# Side-chain swaps in a nanobody against a clostridial RCK domain

How does a binder cover greasy side chains while accommodating the charges beside them? That is the problem at this largely helical site on an RCK N-terminal domain-containing protein from Clostridia, where phenylalanines and leucines lie among acidic, basic and amide groups.

Target sequence: MKIAVALGGEYADFLIGLLMEKKYKVTVIDPDKAFCEHLCASYNVNAVLGDPCRQFILEEAGIRNYDVILALGREDTDNFEICQMGRKVLGIKRSVCLVHNPRNAALFEELGVDRAVNLPMILAQAILGQKQEEGE

Starting nanobody: EVQLVESGGGLVQAGGSLRLSCAASGFTVSEYLMGWYRQAPGKQRVVVASILRSGSAAYANSVKGRFTISRDNAKNTVYLQMNSLKPEDTAVYYCARGFATRSDSERSWGQGTQVTVSS

Predicted starting complex, target first:
């Protein structure tokens, strides 16, 4: 499985560790040079230094027709744009992104993001719902 | 100061066309993802179209093939060409820069422009 990981900082670092245990091919795109160097020192990954919100950077990253693109940035609009370029320009088969405003998750999927991960909802369910169900 | 002014709405017969305009000031539209939203009476505001910084567009399923989002960078304006209009397209239409963040999830919306499609 070939996976592109855009942005995400320590979220991306943790996830890449899990993906490498599954022996997936991982390409990372991030504008932070020190972070890219850290990932290459820690894992056998291809790291591309650049802003993944720029179409040219994604086109030069060598990720055409990858199986998945993961957009793990801090801004919902950036994550949406990365997902759409991956799907529409690069032929990537599935797009997944983080969503920080709960209202955007449904909107992103309506506009063609394959999976919009609603972080605040998941966090709230873990803190309140599981504790309420388990607090017995 | 960032301002977005919607115009071009009106009353139109089913099957007709309208072109909405969103004039922007305080920023350059080509440097941001821009979107069109609509809100029917008593319903939530929903996205209908977006245009990426690259110029690529995405559409809600209900408007695919009928609506086209575009922009004119010289006029700093975003457009929504609406063809084959249906009564279900009746709503107030708004443009916006990007998607709302959590900190501005109740962002100030402009007046919008009313589109009314009669059968």

All structures and binding effects here are computed predictions, not experimental measurements. Each variant is built on the parent, the best design so far, and compared with it. Numbering is sequential along each chain, and residues belong to the nanobody unless marked as the target's.

1. Arg53 in CDR2 makes a salt bridge and a backbone hydrogen bond with target Glu81, and Thr101 in CDR3 makes a backbone hydrogen bond with target Asn101. Say we introduce Arg53Val/Thr101Phe: gain, loss, or no real change in binding? Result: a large predicted loss. No reliable bound arrangement emerges. Losing the charge pair may contribute, but the swaps cannot be separated.

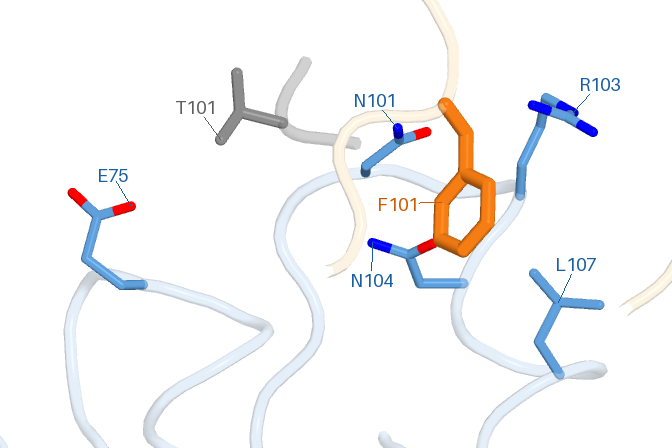
Thr101Phe overlaid on the parent's pose near target Asn101, Arg103 and Asn104, with the old side chain gray, the new one orange and target residues blue. Only one of the repeated predictions is pictured each time, with dashes for its possible hydrogen bonds; the description keeps to bonds found in a majority of the models.

2. Arg53Gly alone removes the side chain that pairs with target Glu81. Is this variant worth pursuing? Result: no, it is predicted to bind far worse. The nanobody cannot be placed with confidence, suggesting that this parent depends on the arginine's contacts or tolerates a more flexible loop poorly.

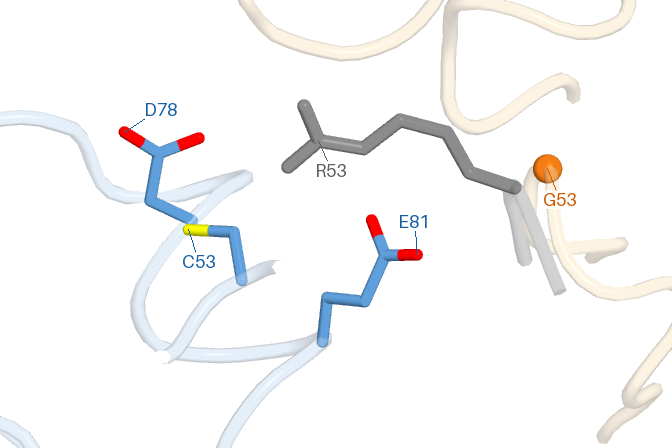
Arg53Gly overlaid on the parent's pose, beside target Asp78 and Glu81.

3. In CDR3, Gly98 grazes target Thr77, while Phe99 nestles against target Thr77, Phe80, Asn104, Phe108 and Leu111. Is Gly98Asp/Phe99Glu a stronger binder than the parent? Result: no, far weaker in the model. Asp98 finds no lasting partner, Glu99 only brushes target Asn101, and Ala100 loses its backbone hydrogen bond to that residue. A carboxylate is probably a poor substitute for a ring on this mostly nonpolar patch.

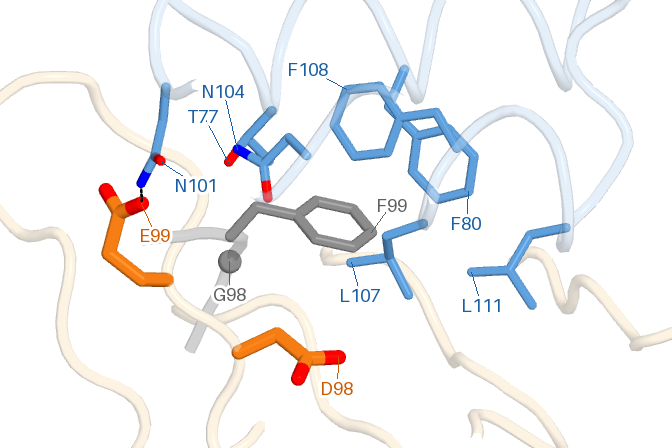
Gly98Asp/Phe99Glu with target Thr77, Phe80, Asn101 and Phe108.

4. In CDR2, Leu52 rests against target Phe80, Glu81 and Gln84, and Ser54 hydrogen-bonds to target Gln55. Good or bad for binding: Leu52His/Ser54Leu? Result: predicted to be very bad. There is no dependable structure to inspect. Making a packing residue polar or removing the hydroxyl could each be costly.

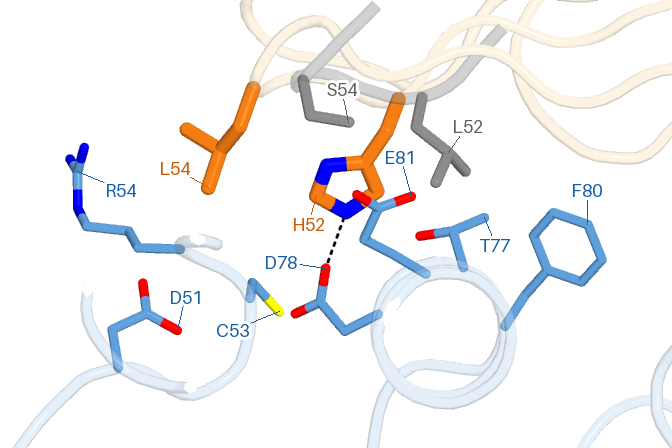
Leu52His/Ser54Leu with target Asp78, Phe80 and Glu81.

5. Leu33 in CDR1 lies against target Thr77 and Phe80. Is Leu33Asn worth synthesizing for tighter binding? Result: no, it is expected to bind worse. Asn33 only skims target Thr77 and Glu81, and Phe99 loses its backbone hydrogen bond to target Thr77. Framework Tyr37 and Val47 gain contacts with target Leu107 and Glu110, respectively, but these apparently cannot replace leucine's nonpolar fit.

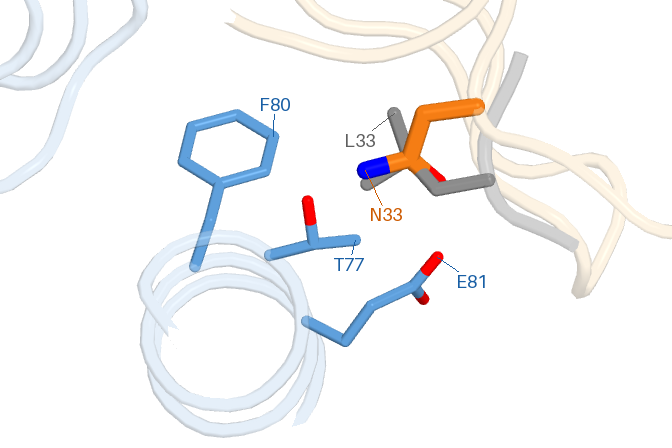
Leu33Asn with target Thr77, Phe80 and Glu81.

6. Leu52 contacts target Phe80, Glu81 and Gln84, while Ala57, also in CDR2, makes a backbone hydrogen bond to target Lys88. Say we engineer in Leu52Tyr/Ala57Asp: gain, loss, or no real change? Result: a large loss in computed binding. The complex is uncertain, though tyrosine may be too bulky for leucine's space.

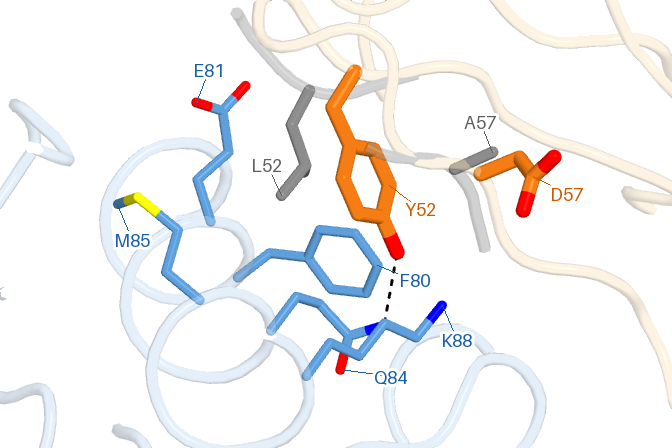
Leu52Tyr/Ala57Asp with target Phe80, Gln84 and Lys88.

7. Leu33 meets target Thr77 and Phe80, whereas Ser105 in CDR3 has no regular partner. Is Leu33Phe/Ser105Ala worth pursuing? Result: no, predicted binding is far worse. No convincing pose appears. Crowding by the new ring is plausible, although an effect of Ala105 on the loop cannot be excluded.

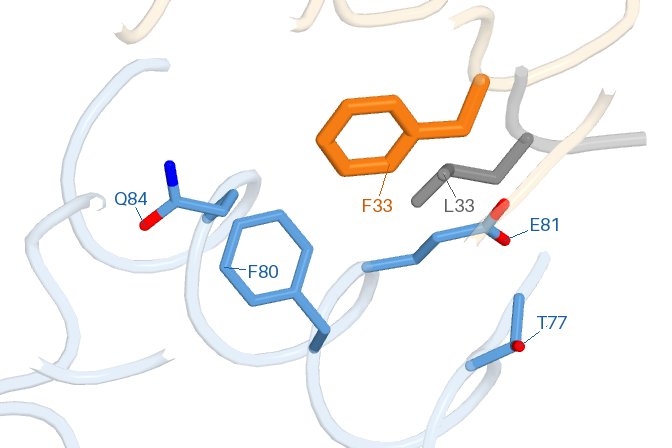
Leu33Phe with target Thr77, Phe80 and Glu81.

8. Leu52 sits against target Phe80, Glu81 and Gln84, and Tyr59 in CDR2 just reaches target Glu110 and Leu111. Is Leu52Arg/Tyr59Phe stronger than the parent? Result: no, it is modelled as far weaker. Its placement is unresolved. Despite the nearby glutamate, position 52 may need compact nonpolar packing more than a positive charge.

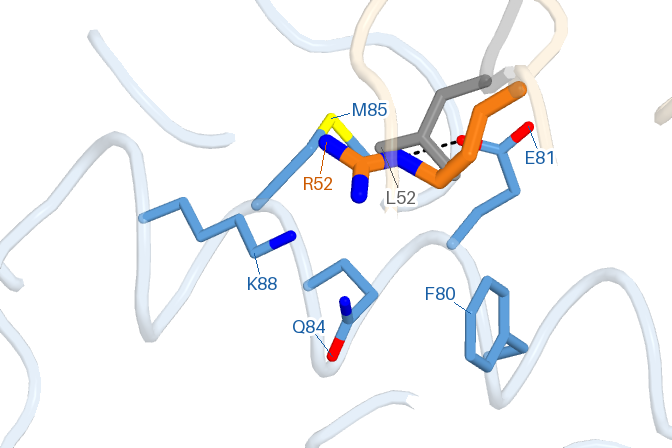
Leu52Arg with target Phe80, Glu81 and Gln84.

9. Arg53 pairs with target Glu81, and Ser54 hydrogen-bonds to target Gln55. Good or bad for binding: Arg53Glu/Ser54Asp? Result: very bad, by prediction. No trustworthy complex forms, perhaps because the two new acids repel target Asp78 and Glu81. The starting design remains the parent.

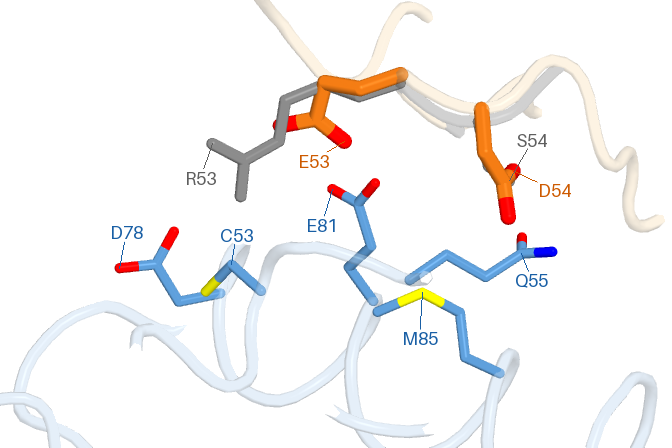
Arg53Glu/Ser54Asp overlaid on the parent's pose, near target Gln55, Asp78 and Glu81.

10. Ser54 hydrogen-bonds to target Gln55, while Asp104 in CDR3 makes no lasting contact. Is Ser54Asn/Asp104Gly worth synthesizing for tighter binding? Result: yes, predicted binding improves, and it becomes the parent. Asn54 keeps the hydrogen bond, and Gly104 brushes target Asn101 and Arg103. Leu33 gains target Glu81, but Leu52 loses target Phe80 and Ala100 loses its backbone bond to target Asn101. These mixed changes do not clearly explain the gain.

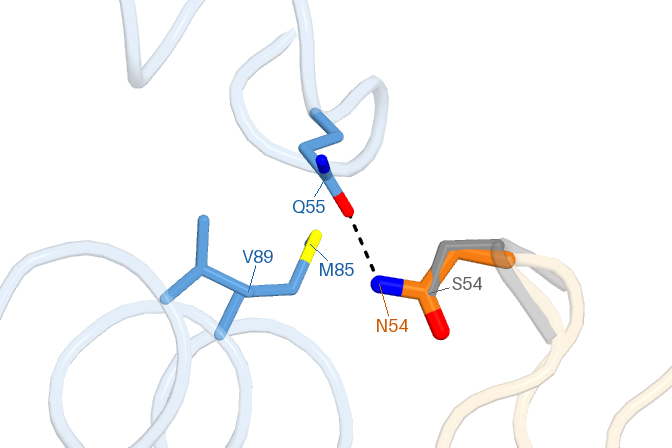
Ser54Asn with target Gln55, Met85 and Val89.

11. Ser56 in CDR2 has no steady partner, and Ala57 makes a backbone hydrogen bond to target Lys88. Say we introduce Ser56Ile/Ala57Glu: gain, loss, or no real change? Result: a predicted gain, and both swaps carry forward. Ile56 settles against target Met85 and Val89, while Glu57 keeps the backbone bond. Leu52 regains target Phe80, and Arg53 loses its packing against target Glu81 but stays salt-bridged. Covering more nonpolar surface probably helps, though neither swap is tested alone.

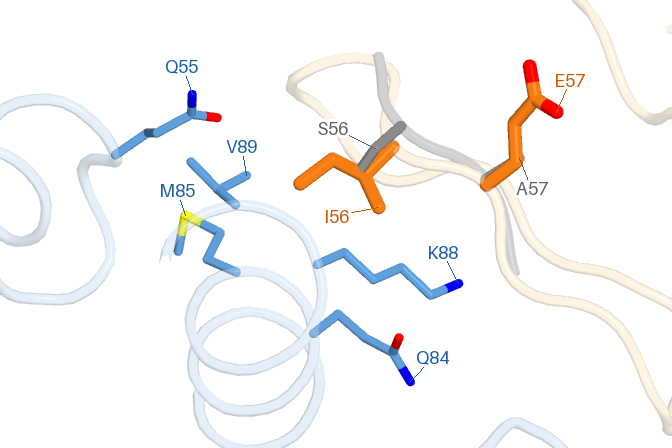
Ser56Ile/Ala57Glu with target Met85, Lys88 and Val89.

12. Leu33 now contacts target Thr77, Phe80 and Glu81, and Phe99 contacts target Thr77, Phe80, Phe108 and Leu111. Is Leu33Phe/Phe99Thr worth pursuing? Result: no, it is expected to bind far worse. Phe33 reaches target Thr77, Phe80, Leu107 and Phe108, but Thr99 merely grazes target Asn101 and Asn104. CDR2 packing shifts, and Asn54 and framework Asn61 lose their hydrogen bonds to the target. A ring at 33 apparently cannot stand in for one at 99.

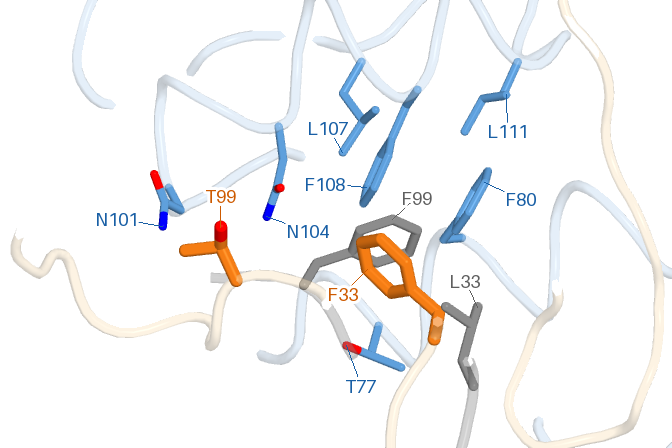
Leu33Phe/Phe99Thr with target Thr77, Phe80, Leu107 and Phe108.

13. In this parent, Arg53 forms salt bridges with target Asp78 and Glu81. Is Arg53Gly a stronger binder? Result: no, it is predicted to be about equivalent, so the parent stays. Gly53 makes no consistent contact, Ile56 gains target Lys88, and Leu52 loses target Gln84. The same swap is very costly in variant 2, so the intervening changes, perhaps Ile56's packing, seem to reduce reliance on the arginine.

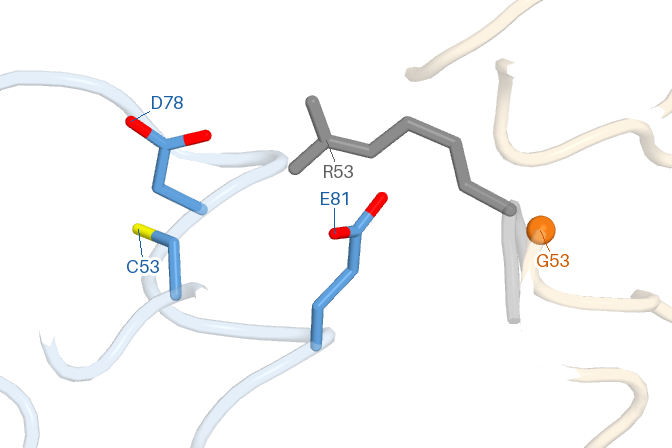
Arg53Gly with target Cys53, Asp78 and Glu81.

14. Asn54 hydrogen-bonds to target Gln55, and Ala58 in CDR2 lies against target Leu111. Good or bad for binding: Asn54Leu/Ala58Tyr? Result: very bad in the model. No clear binding geometry survives. Tyrosine may overfill alanine's space, but Leu54 also appears in variant 4 and may share the blame.

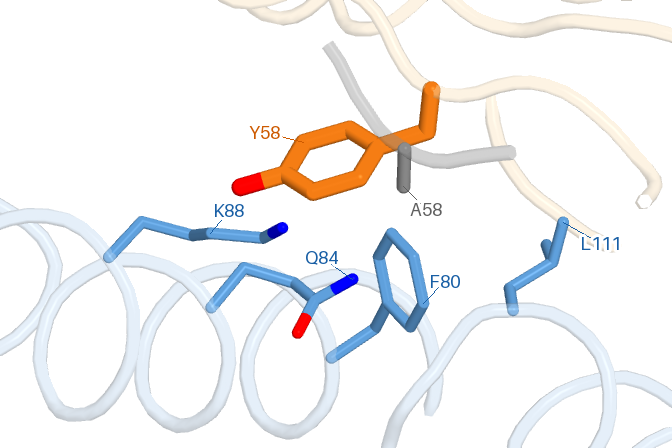
Ala58Tyr with target Phe80, Gln84, Lys88 and Leu111.

15. Asn54 bonds with target Gln55, while Tyr59 lightly contacts target Glu110 and Leu111. Is Asn54Ala/Tyr59Leu worth synthesizing for tighter binding? Result: probably not, since predicted binding looks unchanged, and the parent stays. Ala54 rests against target Gln55, and Leu59 keeps the same glancing contacts. Arg53 adds packing against target Glu81, and Ile56 against target Lys88. The hydrogen bond at 54 appears dispensable here.

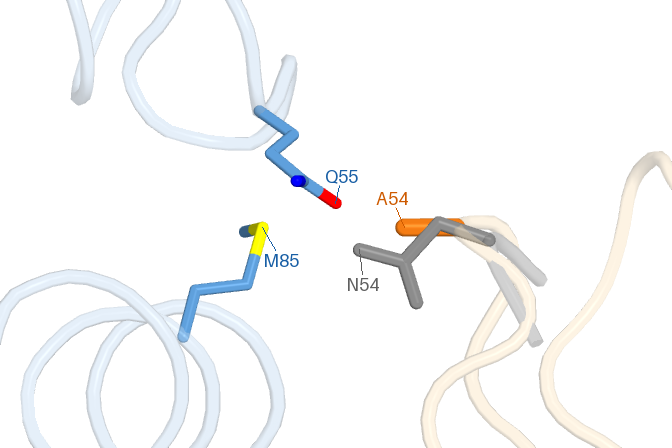
Asn54Ala with target Gln55 and Met85.

16. Ala100 in CDR3 makes a backbone hydrogen bond to target Asn104. Say we engineer in Ala100Trp: gain, loss, or no real change? Result: a gain in computed binding, making this the parent. Trp100 keeps that bond and spreads over target Asn101, Arg103 and Asn104. An indole can lie flat against amide and guanidinium groups, and the added packing probably outweighs two lost backbone bonds, from Asn61 to target Glu110 and from Phe99 to target Thr77.

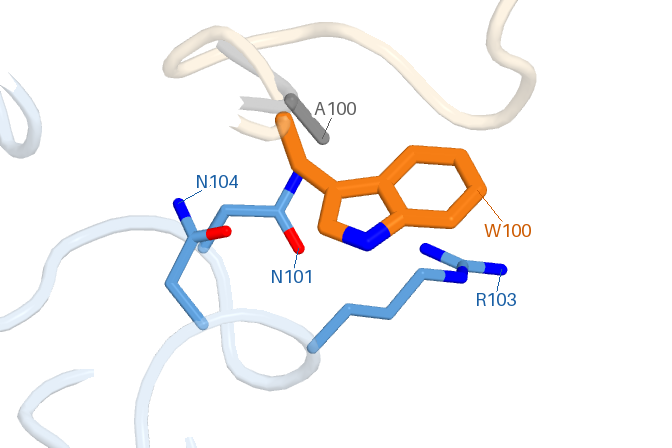
Ala100Trp with target Asn101, Arg103 and Asn104.

17. Ile56 covers target Met85 and Val89, while Gly98 has no persistent contact. Is Ile56Pro/Gly98Arg worth pursuing? Result: no, it is predicted to bind far worse. The model finds no credible placement. Proline may distort CDR2, or arginine may crowd the loop beside Phe99.

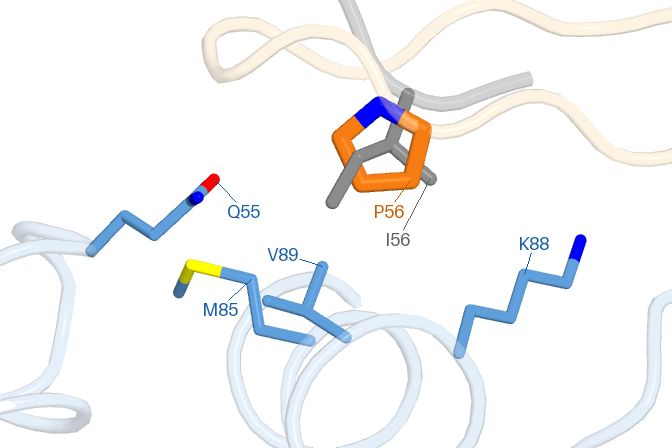
Ile56Pro with target Met85, Lys88 and Val89.

The best design is variant 16, which carries Ser54Asn/Ser56Ile/Ala57Glu/Ala100Trp/Asp104Gly and is predicted to bind far better than the start, with a confidently modelled interface.

Final nanobody: EVQLVESGGGLVQAGGSLRLSCAASGFTVSEYLMGWYRQAPGKQRVVVASILRNGIEAYANSVKGRFTISRDNAKNTVYLQMNSLKPEDTAVYYCARGFWTRSGSERSWGQGTQVTVSS

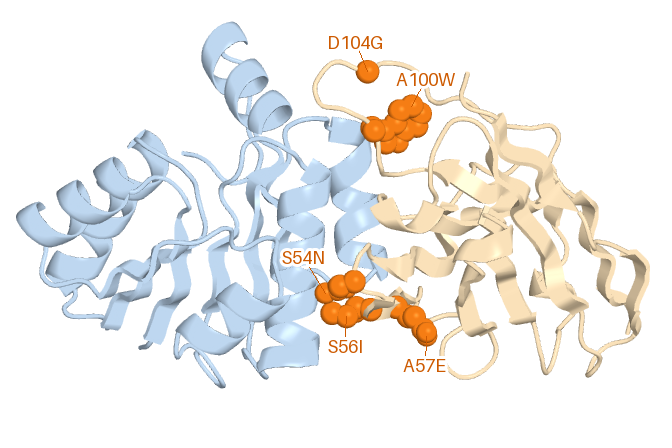
The final complex, with the target pale blue, the nanobody pale orange and side chains that differ from the start as orange spheres.

For this target, the predictions favor a nonpolar core of Leu33, Leu52 and aromatic Phe99 around target Phe80, with Phe99 extending to target Leu107, Phe108 and Leu111. Framework Tyr37 and Val47 and the small Ala58 help cover those leucines. Around the core, they favor a broad ring at 100 and, on evidence from paired swaps, a branched nonpolar residue at 56 against target Met85 and Val89. Glu57 and Gly104 also arrive in favorable pairs, so their own contributions are unknown. Arg53 complements target Asp78 and Glu81, although the improved interface of variant 11 can spare it, and position 54 accepts serine, asparagine or alanine.

The predictions argue against a polar residue at 33 and, judging from combined swaps, against replacing Phe99, putting rings at 33, 52 or 58, placing charges at 52 or 98, introducing proline at 56, or making 53 and 54 acidic.